# Substitutions in a nanobody against a peptidylprolyl isomerase

The target is a peptidylprolyl isomerase from Planctomycetaceae.

Target sequence: MGNQSLLQAQAPETYRVKLETTRGTFHIDVTRSWSPNGADQFYKLVQSGFYNDCAFFRVIDGFMAQFGINGDPEIQKKWRDRTIQDDPVVKPNLKGYVSFAKTGAPHSRSTQIFINYDDNRRLDSYGFAPFGFVSQADMKIVEALYAGYGEASPAGRGPTQARLQYEGNHYLKREFPRLDYITKATVVDR

Starting nanobody, numbered sequentially: QVQLVESGGGLVQAGGSLRLSCAASGFTISFSIMAWFRRAPGKEREFVAAISFRGNSTYYTDSVKGRFTISRDHAKNTVSLQMNSLRPEDTAVYYCARRPPIFPDDDEDDFDYWGQGTRVTVSA

Modelled complex:
């Protein structure tokens, strides 16, 4: 059962991902029916080890935490173009809800994820479809993620996505040493 | 259809003030990071100022800090740049730009829509 089986596998209706991070451990509870294409993609990415050693590269107090650009540029390049079909938005982007990032183009989700810190329901009309949820207790860990760099340069002091995608974790370790990282993400029994 | 239209440029003497405006249509500025960039003759485009869509945080390049103020008017769907204590080196075409709130960027440029620009000339 090689990479082809993982890439084609339909996720279970519910599953839990444990994210061990430099700031503590939290869990994402995924419900496939909320966003079937997103849930299947997240499952494949977790099972392949894609999120291991990934930074929370954009953390904005009162808004959200964003991750899901792989620290190895060759791995990121491989997955970046594996976009998925849109899902309808059936759950709101409220605190604790987890969604894929996307562009304004249709069917543009691939690897990047954000966790909502607050009521961001205005995102719903843009097509950001939640597929998972982080408990109130675990949100204490997520909200402790380092947010001191804020928004991406030049509109803030944080890393640019372009450099992160081409230079990977070398860029982040050199220029943004306080960022937090996912050390390991795994599907767990619950 | 997303559009950004700048206005308010012109000729001003050093020490003077101008207020630039950027009218947005096709999206609500309350869900985008809005920025001003400028391009001086013969130079590359450079960042001037940005305003976040939440938290009301503002960011400025060092050379304009304390002299320029970026603001927005949600009712008019506009972003403004108040430029005080203008200097000849502020002479440039000024561009308004948008960055999506959560959108990943496929290119090295994080800003996906740009206005046509408005010229500011500061005479000695």

All structures and binding effects here are model predictions, and experiments might show otherwise.

## 1. P104S

If P104S is made in CDR3, the binder is predicted to bind better. Proline rests against target A101, K102 and T103. Serine stays there and adds hydrogen bonds to target Q112 and the K102 and T103 backbone. Its hydroxyl and backbone NH, both absent from proline, probably account for the gain. This mutant becomes the incumbent, the design to beat.

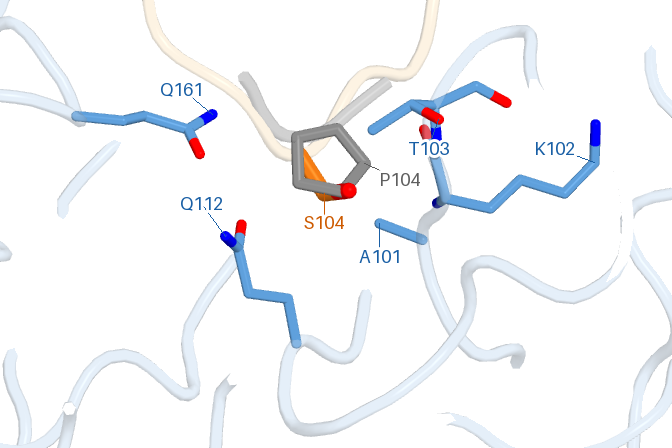
P104S, with the old side chain gray, the new one orange, and target A101, K102, T103 and Q112 blue. Here and below, any dashes link polar atoms that lie close in one sampled model; the text goes by what most predictions agree on, which may be fewer bonds.

## 2. S104Y and D106W

The S104Y/D106W variant is predicted to bind less avidly than the incumbent. Tyrosine loses serine's hydrogen bonds, while tryptophan trades aspartate's contacts with target Q161 and A162 for P154 and A155. The binder shifts, and either CDR3 substitution could be responsible.

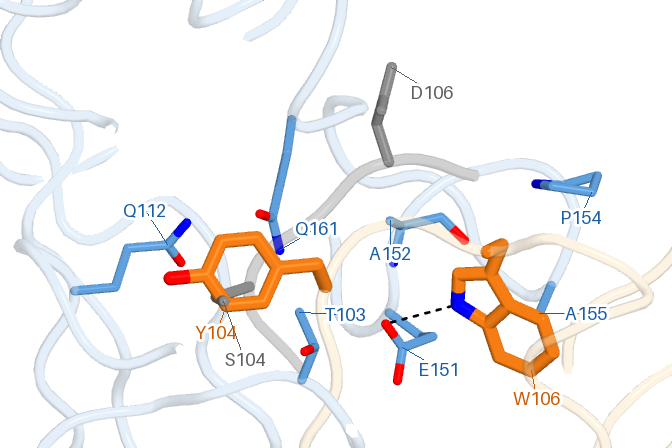
S104Y and D106W with target T103, Q112, P154, A155 and Q161.

## 3. F103P

In silico, F103P should not appreciably alter affinity. The CDR3 phenylalanine touches target R58 and Q161, and its backbone hydrogen-bonds to target Q66 and Q161. In a shifted pose, proline instead meets hydrophobic target F114, L123 and F128, which may offset the lost bonds here. The incumbent stays.

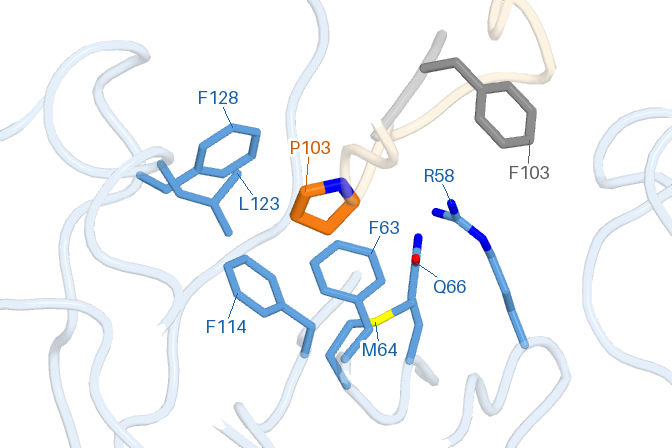
F103P, with the old binder laid onto the new pose, among target R58, Q66, F114, L123 and F128.

## 4. I102D

Per the model, binding after I102D moves downward relative to the incumbent. This CDR3 isoleucine fills a pocket lined by target F63, M64, A101, F114, L123 and F128. Aspartate touches only target T103 as the binder shifts, probably because burying a charge among nonpolar side chains is costly.

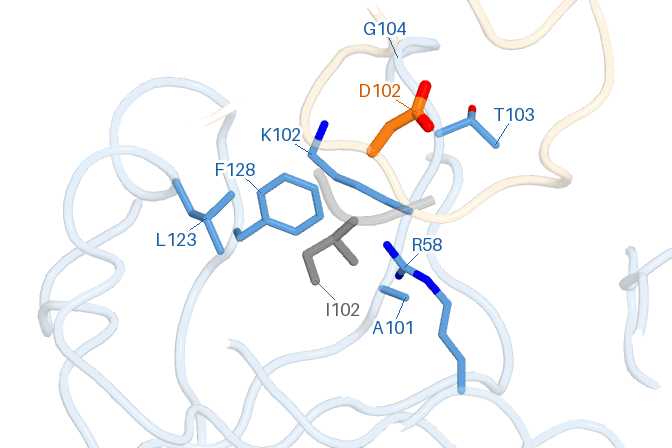
I102D with target A101, T103, L123 and F128.

## 5. D105S

The entry for D105S lists its predicted effect on binding as favorable. CDR3 gives up a salt bridge to target R80 and gains a hydrogen bond from the S105 backbone to target Q161. A small, neutral residue may let the loop settle more closely. The new incumbent carries P104S and D105S.

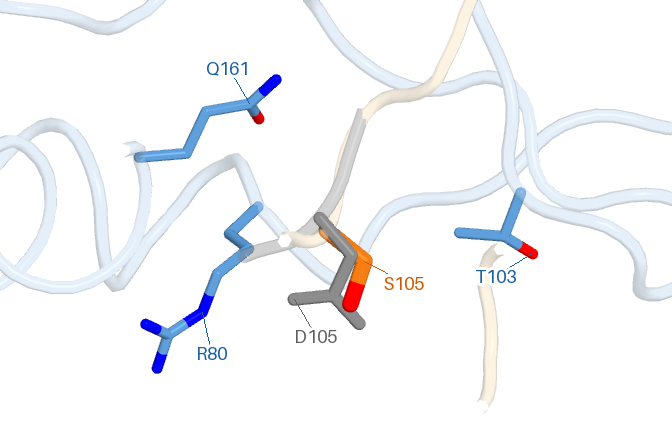
D105S with target R80, T103 and Q161.

## 6. I102L and S104I

With I102L and S104I, the binder's modelled hold loosens sharply. Leucine leaves the hydrophobic pocket and only grazes target R58 as the pose changes. I104 lies against target A101, K102 and T103 without serine's hydrogen bonds. Two apparent anchors go together, so their shares of the loss are unclear.

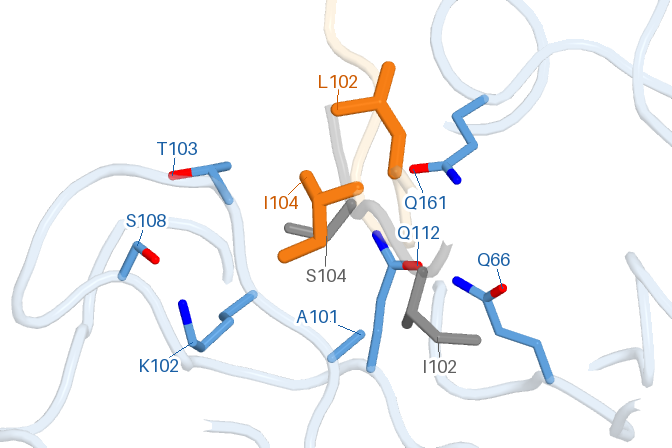
I102L and S104I with target A101, K102, T103 and Q112.

## 7. F103P

If F103P is made with S105 present, the binder is expected to bind worse. Proline again contacts target F114, L123 and F128, and the backbone bonds to target Q66 and Q161 disappear. The binder takes a different pose, and the trade seems to suit this incumbent less.

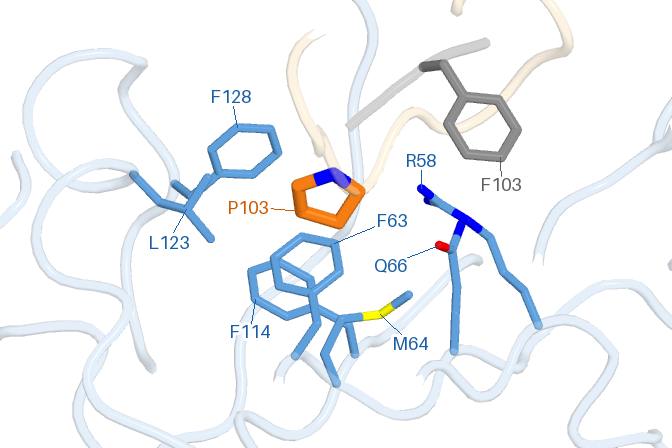
F103P, with the old binder overlaid on the new pose, beside target Q66, F114, L123 and F128.

## 8. S104Y and D110S

The S104Y/D110S variant is expected to bind less avidly than the incumbent. Tyrosine gains hydrogen bonds to target S110 and T111 but loses those to the target K102 and T103 backbone. Binder D110, in CDR3, only brushes the target, and its replacement makes no lasting contact. The lost bonds are a plausible cause, though neither substitution is isolated.

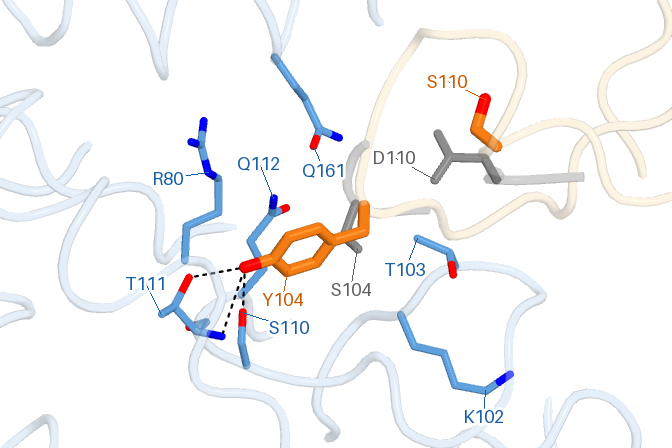
S104Y and D110S with target K102, T103, S110, T111 and Q112.

## 9. S104F and D106E

In silico, S104F with D106E should lower affinity greatly. Phenylalanine keeps serine's neighbors but none of its hydrogen bonds. Glutamate exchanges aspartate's bonds to the target Q161 and A162 backbone for a salt bridge to target R80, where nearby target D81 may repel it. The binder shifts, and both substitutions may contribute.

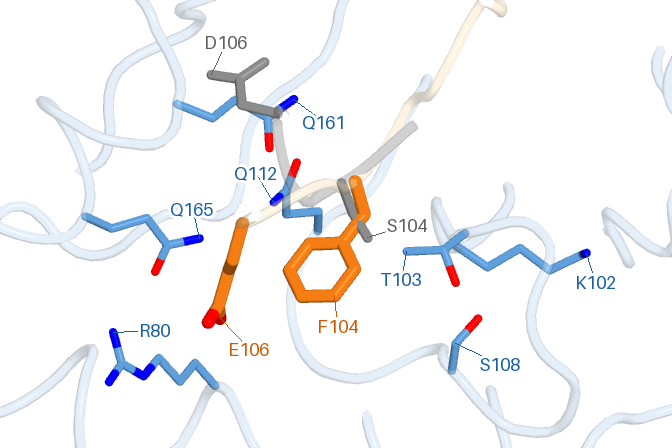
S104F and D106E with target R80, K102, Q112 and Q161.

## 10. G55R

Per the model, binding after G55R moves neither clearly up nor down. Neither glycine nor arginine at this CDR2 position keeps contact with the target, which fits the result. The incumbent stays.

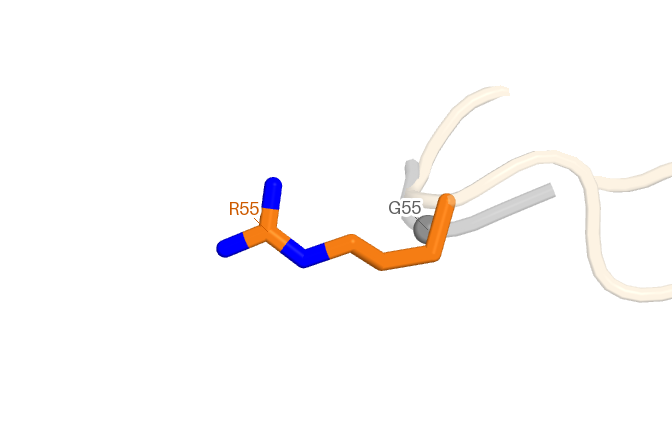
G55R, with no target residue close enough to draw.

## 11. Y59R

The computed effect of Y59R on binding is unfavorable. Both side chains at this CDR2 position lie against target P154, so the contacts do not explain the loss. An aromatic ring may simply suit proline's surface better than a flexible, charged chain.

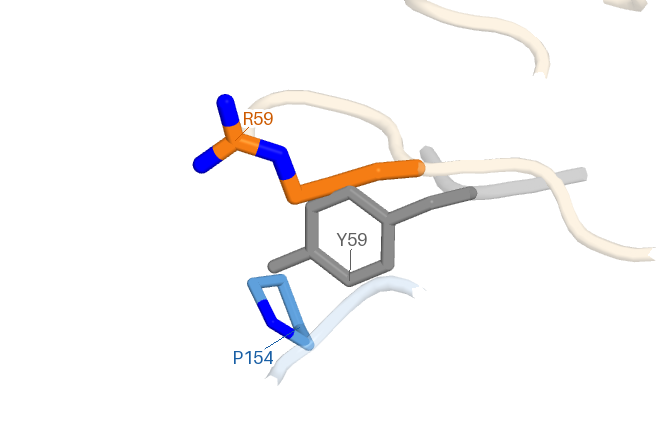
Y59R with target P154.

## 12. I102Y

With I102Y, the predicted hold on the target loosens greatly. Of isoleucine's six pocket partners, tyrosine keeps only target F128, and it meets target G104 and Y126 as the binder moves. Its ring is probably too large for the pocket in this loop arrangement.

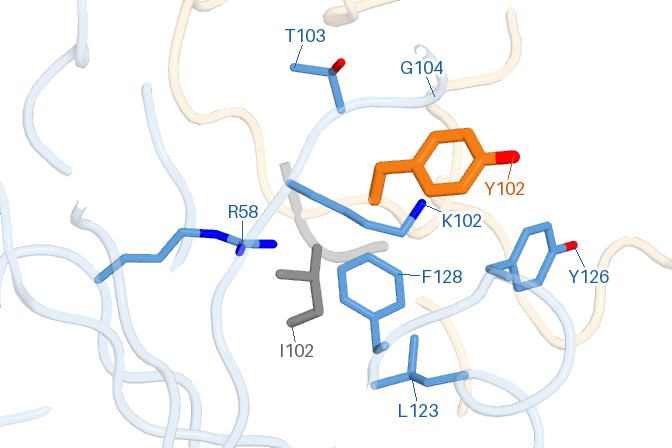
I102Y with target G104, L123, Y126 and F128.

## 13. G55R and D106I

If G55R and D106I are made, the binder is predicted to bind better. R55 still has no lasting contact. I106 gives up aspartate's bonds to the target Q161 and A162 backbone and rests against target T103. The pose adjusts: binder S30, I33 and F47 gain contacts with target R122, E151 and P154, respectively, while some contacts with target Y126 go.

Since G55R alone changes little, D106I is the likelier cause, although the two may cooperate. Both enter the incumbent.

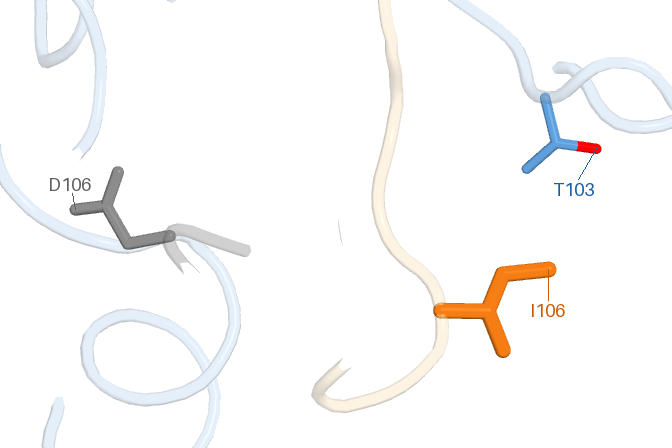
D106I, with the old binder laid onto the new pose, beside target T103.

## 14. P101L and I102V

The P101L/I102V variant is expected to bind far less avidly than the incumbent. In CDR3, leucine keeps proline's backbone bond to target R58 but swaps target L123 and Y126 for F63. Valine, one carbon smaller than isoleucine, stays in the pocket without reaching target M64. A less rigid loop and an underfilled pocket may both matter.

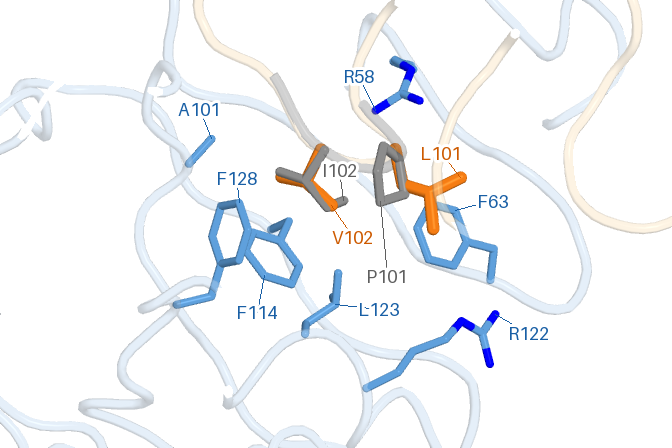
P101L and I102V with target R58, F63, F114, L123 and F128.

## 15. F31N

In silico, F31N should lower affinity. This CDR1 phenylalanine spans target F63, R122, L123 and Y126. Asparagine keeps target Y126 and hydrogen-bonds to target R122, while binder S30 loses its own bond there. The new polar contact apparently cannot replace the ring's broad nonpolar coverage.

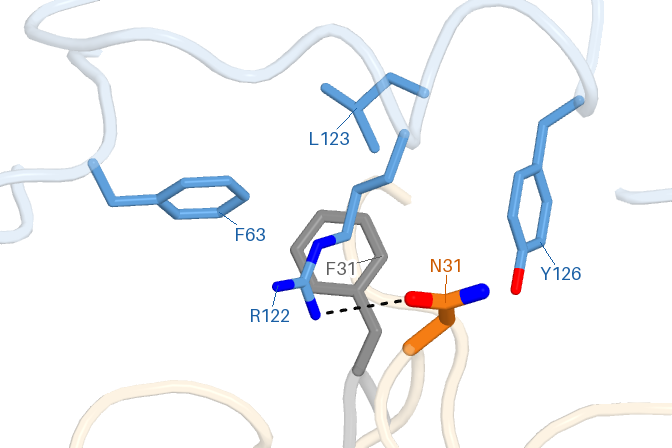
F31N with target F63, R122, L123 and Y126.

## 16. F103P

Per the model, binding after F103P moves steeply downward from this incumbent. Proline once more exchanges the bonds to target Q66 and Q161 for pocket contacts. The shift also separates binder S30, F31 and S104 from target R122, F63 and Q112, respectively. The same trade seems to cost more as the surrounding interface improves.

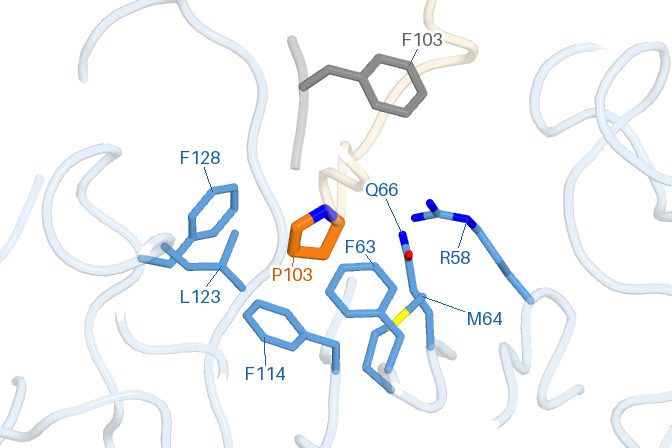
F103P, with the old binder superposed on the new pose, among target F63, Q66, F114 and F128.

## 17. P101L

The entry for P101L alone lists its predicted effect as unfavorable. Leucine again leaves target L123 and Y126 for F63, and binder F31 loses target F63 and L123, perhaps through crowding. The loss is smaller than in mutant 14, suggesting that I102V adds a penalty there.

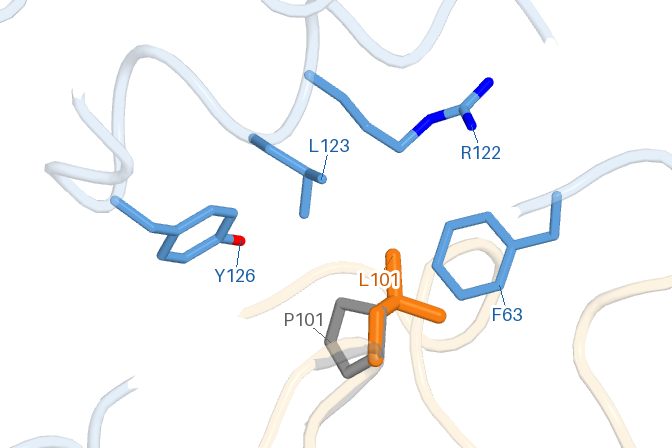
P101L with target F63, R122, L123 and Y126.

## 18. P100E

With P100E, the modelled hold loosens sharply. This CDR3 proline has no persistent target contact, and glutamate only skims target Y126. Yet binder R99 loses its bond to the target S153 backbone, and binder P101 loses target L123 and Y126. Proline probably works indirectly, holding the loop in shape.

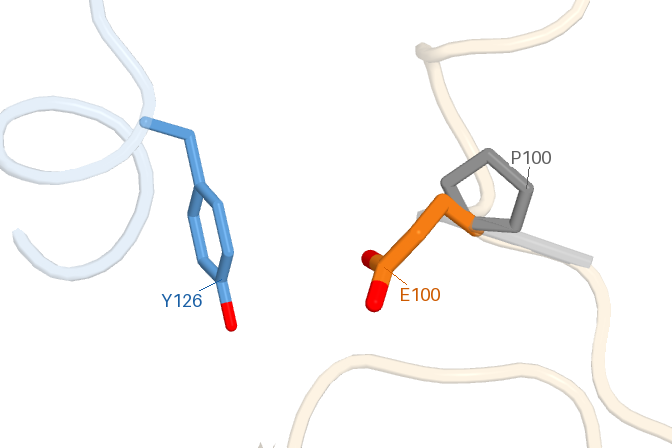
P100E with target Y126.

## The resulting design

Mutant 13 is the best overall. It carries G55R, P104S, D105S and D106I, and is predicted to bind far better than the starting nanobody, with a confidently modelled interface.

Final sequence: QVQLVESGGGLVQAGGSLRLSCAASGFTISFSIMAWFRRAPGKEREFVAAISFRRNSTYYTDSVKGRFTISRDHAKNTVSLQMNSLRPEDTAVYYCARRPPIFSSIDEDDFDYWGQGTRVTVSA

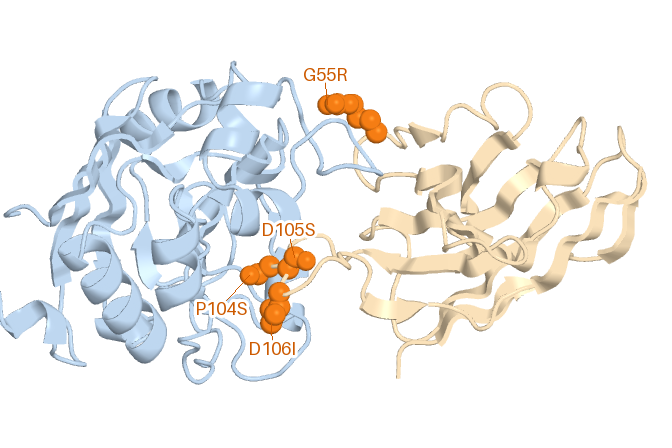
The final complex, with the target pale blue, the binder pale orange and the substituted side chains as orange spheres.

## What this target wants

The predictions favor a CDR3 that fills the target's hydrophobic pocket with I102 and hydrogen-bonds to its surroundings through the F103 backbone and small serines at 104 and 105. Binder P100 and P101 appear to position this segment. Isoleucine is favored at binder 106, at least alongside R55, which does little alone. Outside CDR3, aromatic rings at binder 31 and 59 fare better than the polar replacements tried.

The predictions argue against charge or bulk at binder 102, proline at 103, and replacing either proline at 100 or 101. Leucine or valine at 102 and large residues at 104 also look unpromising, though these appear only in double mutants. A salt bridge to target R80 seems dispensable, whereas pocket fit and backbone hydrogen bonds at binder 103 to 105 look worth keeping.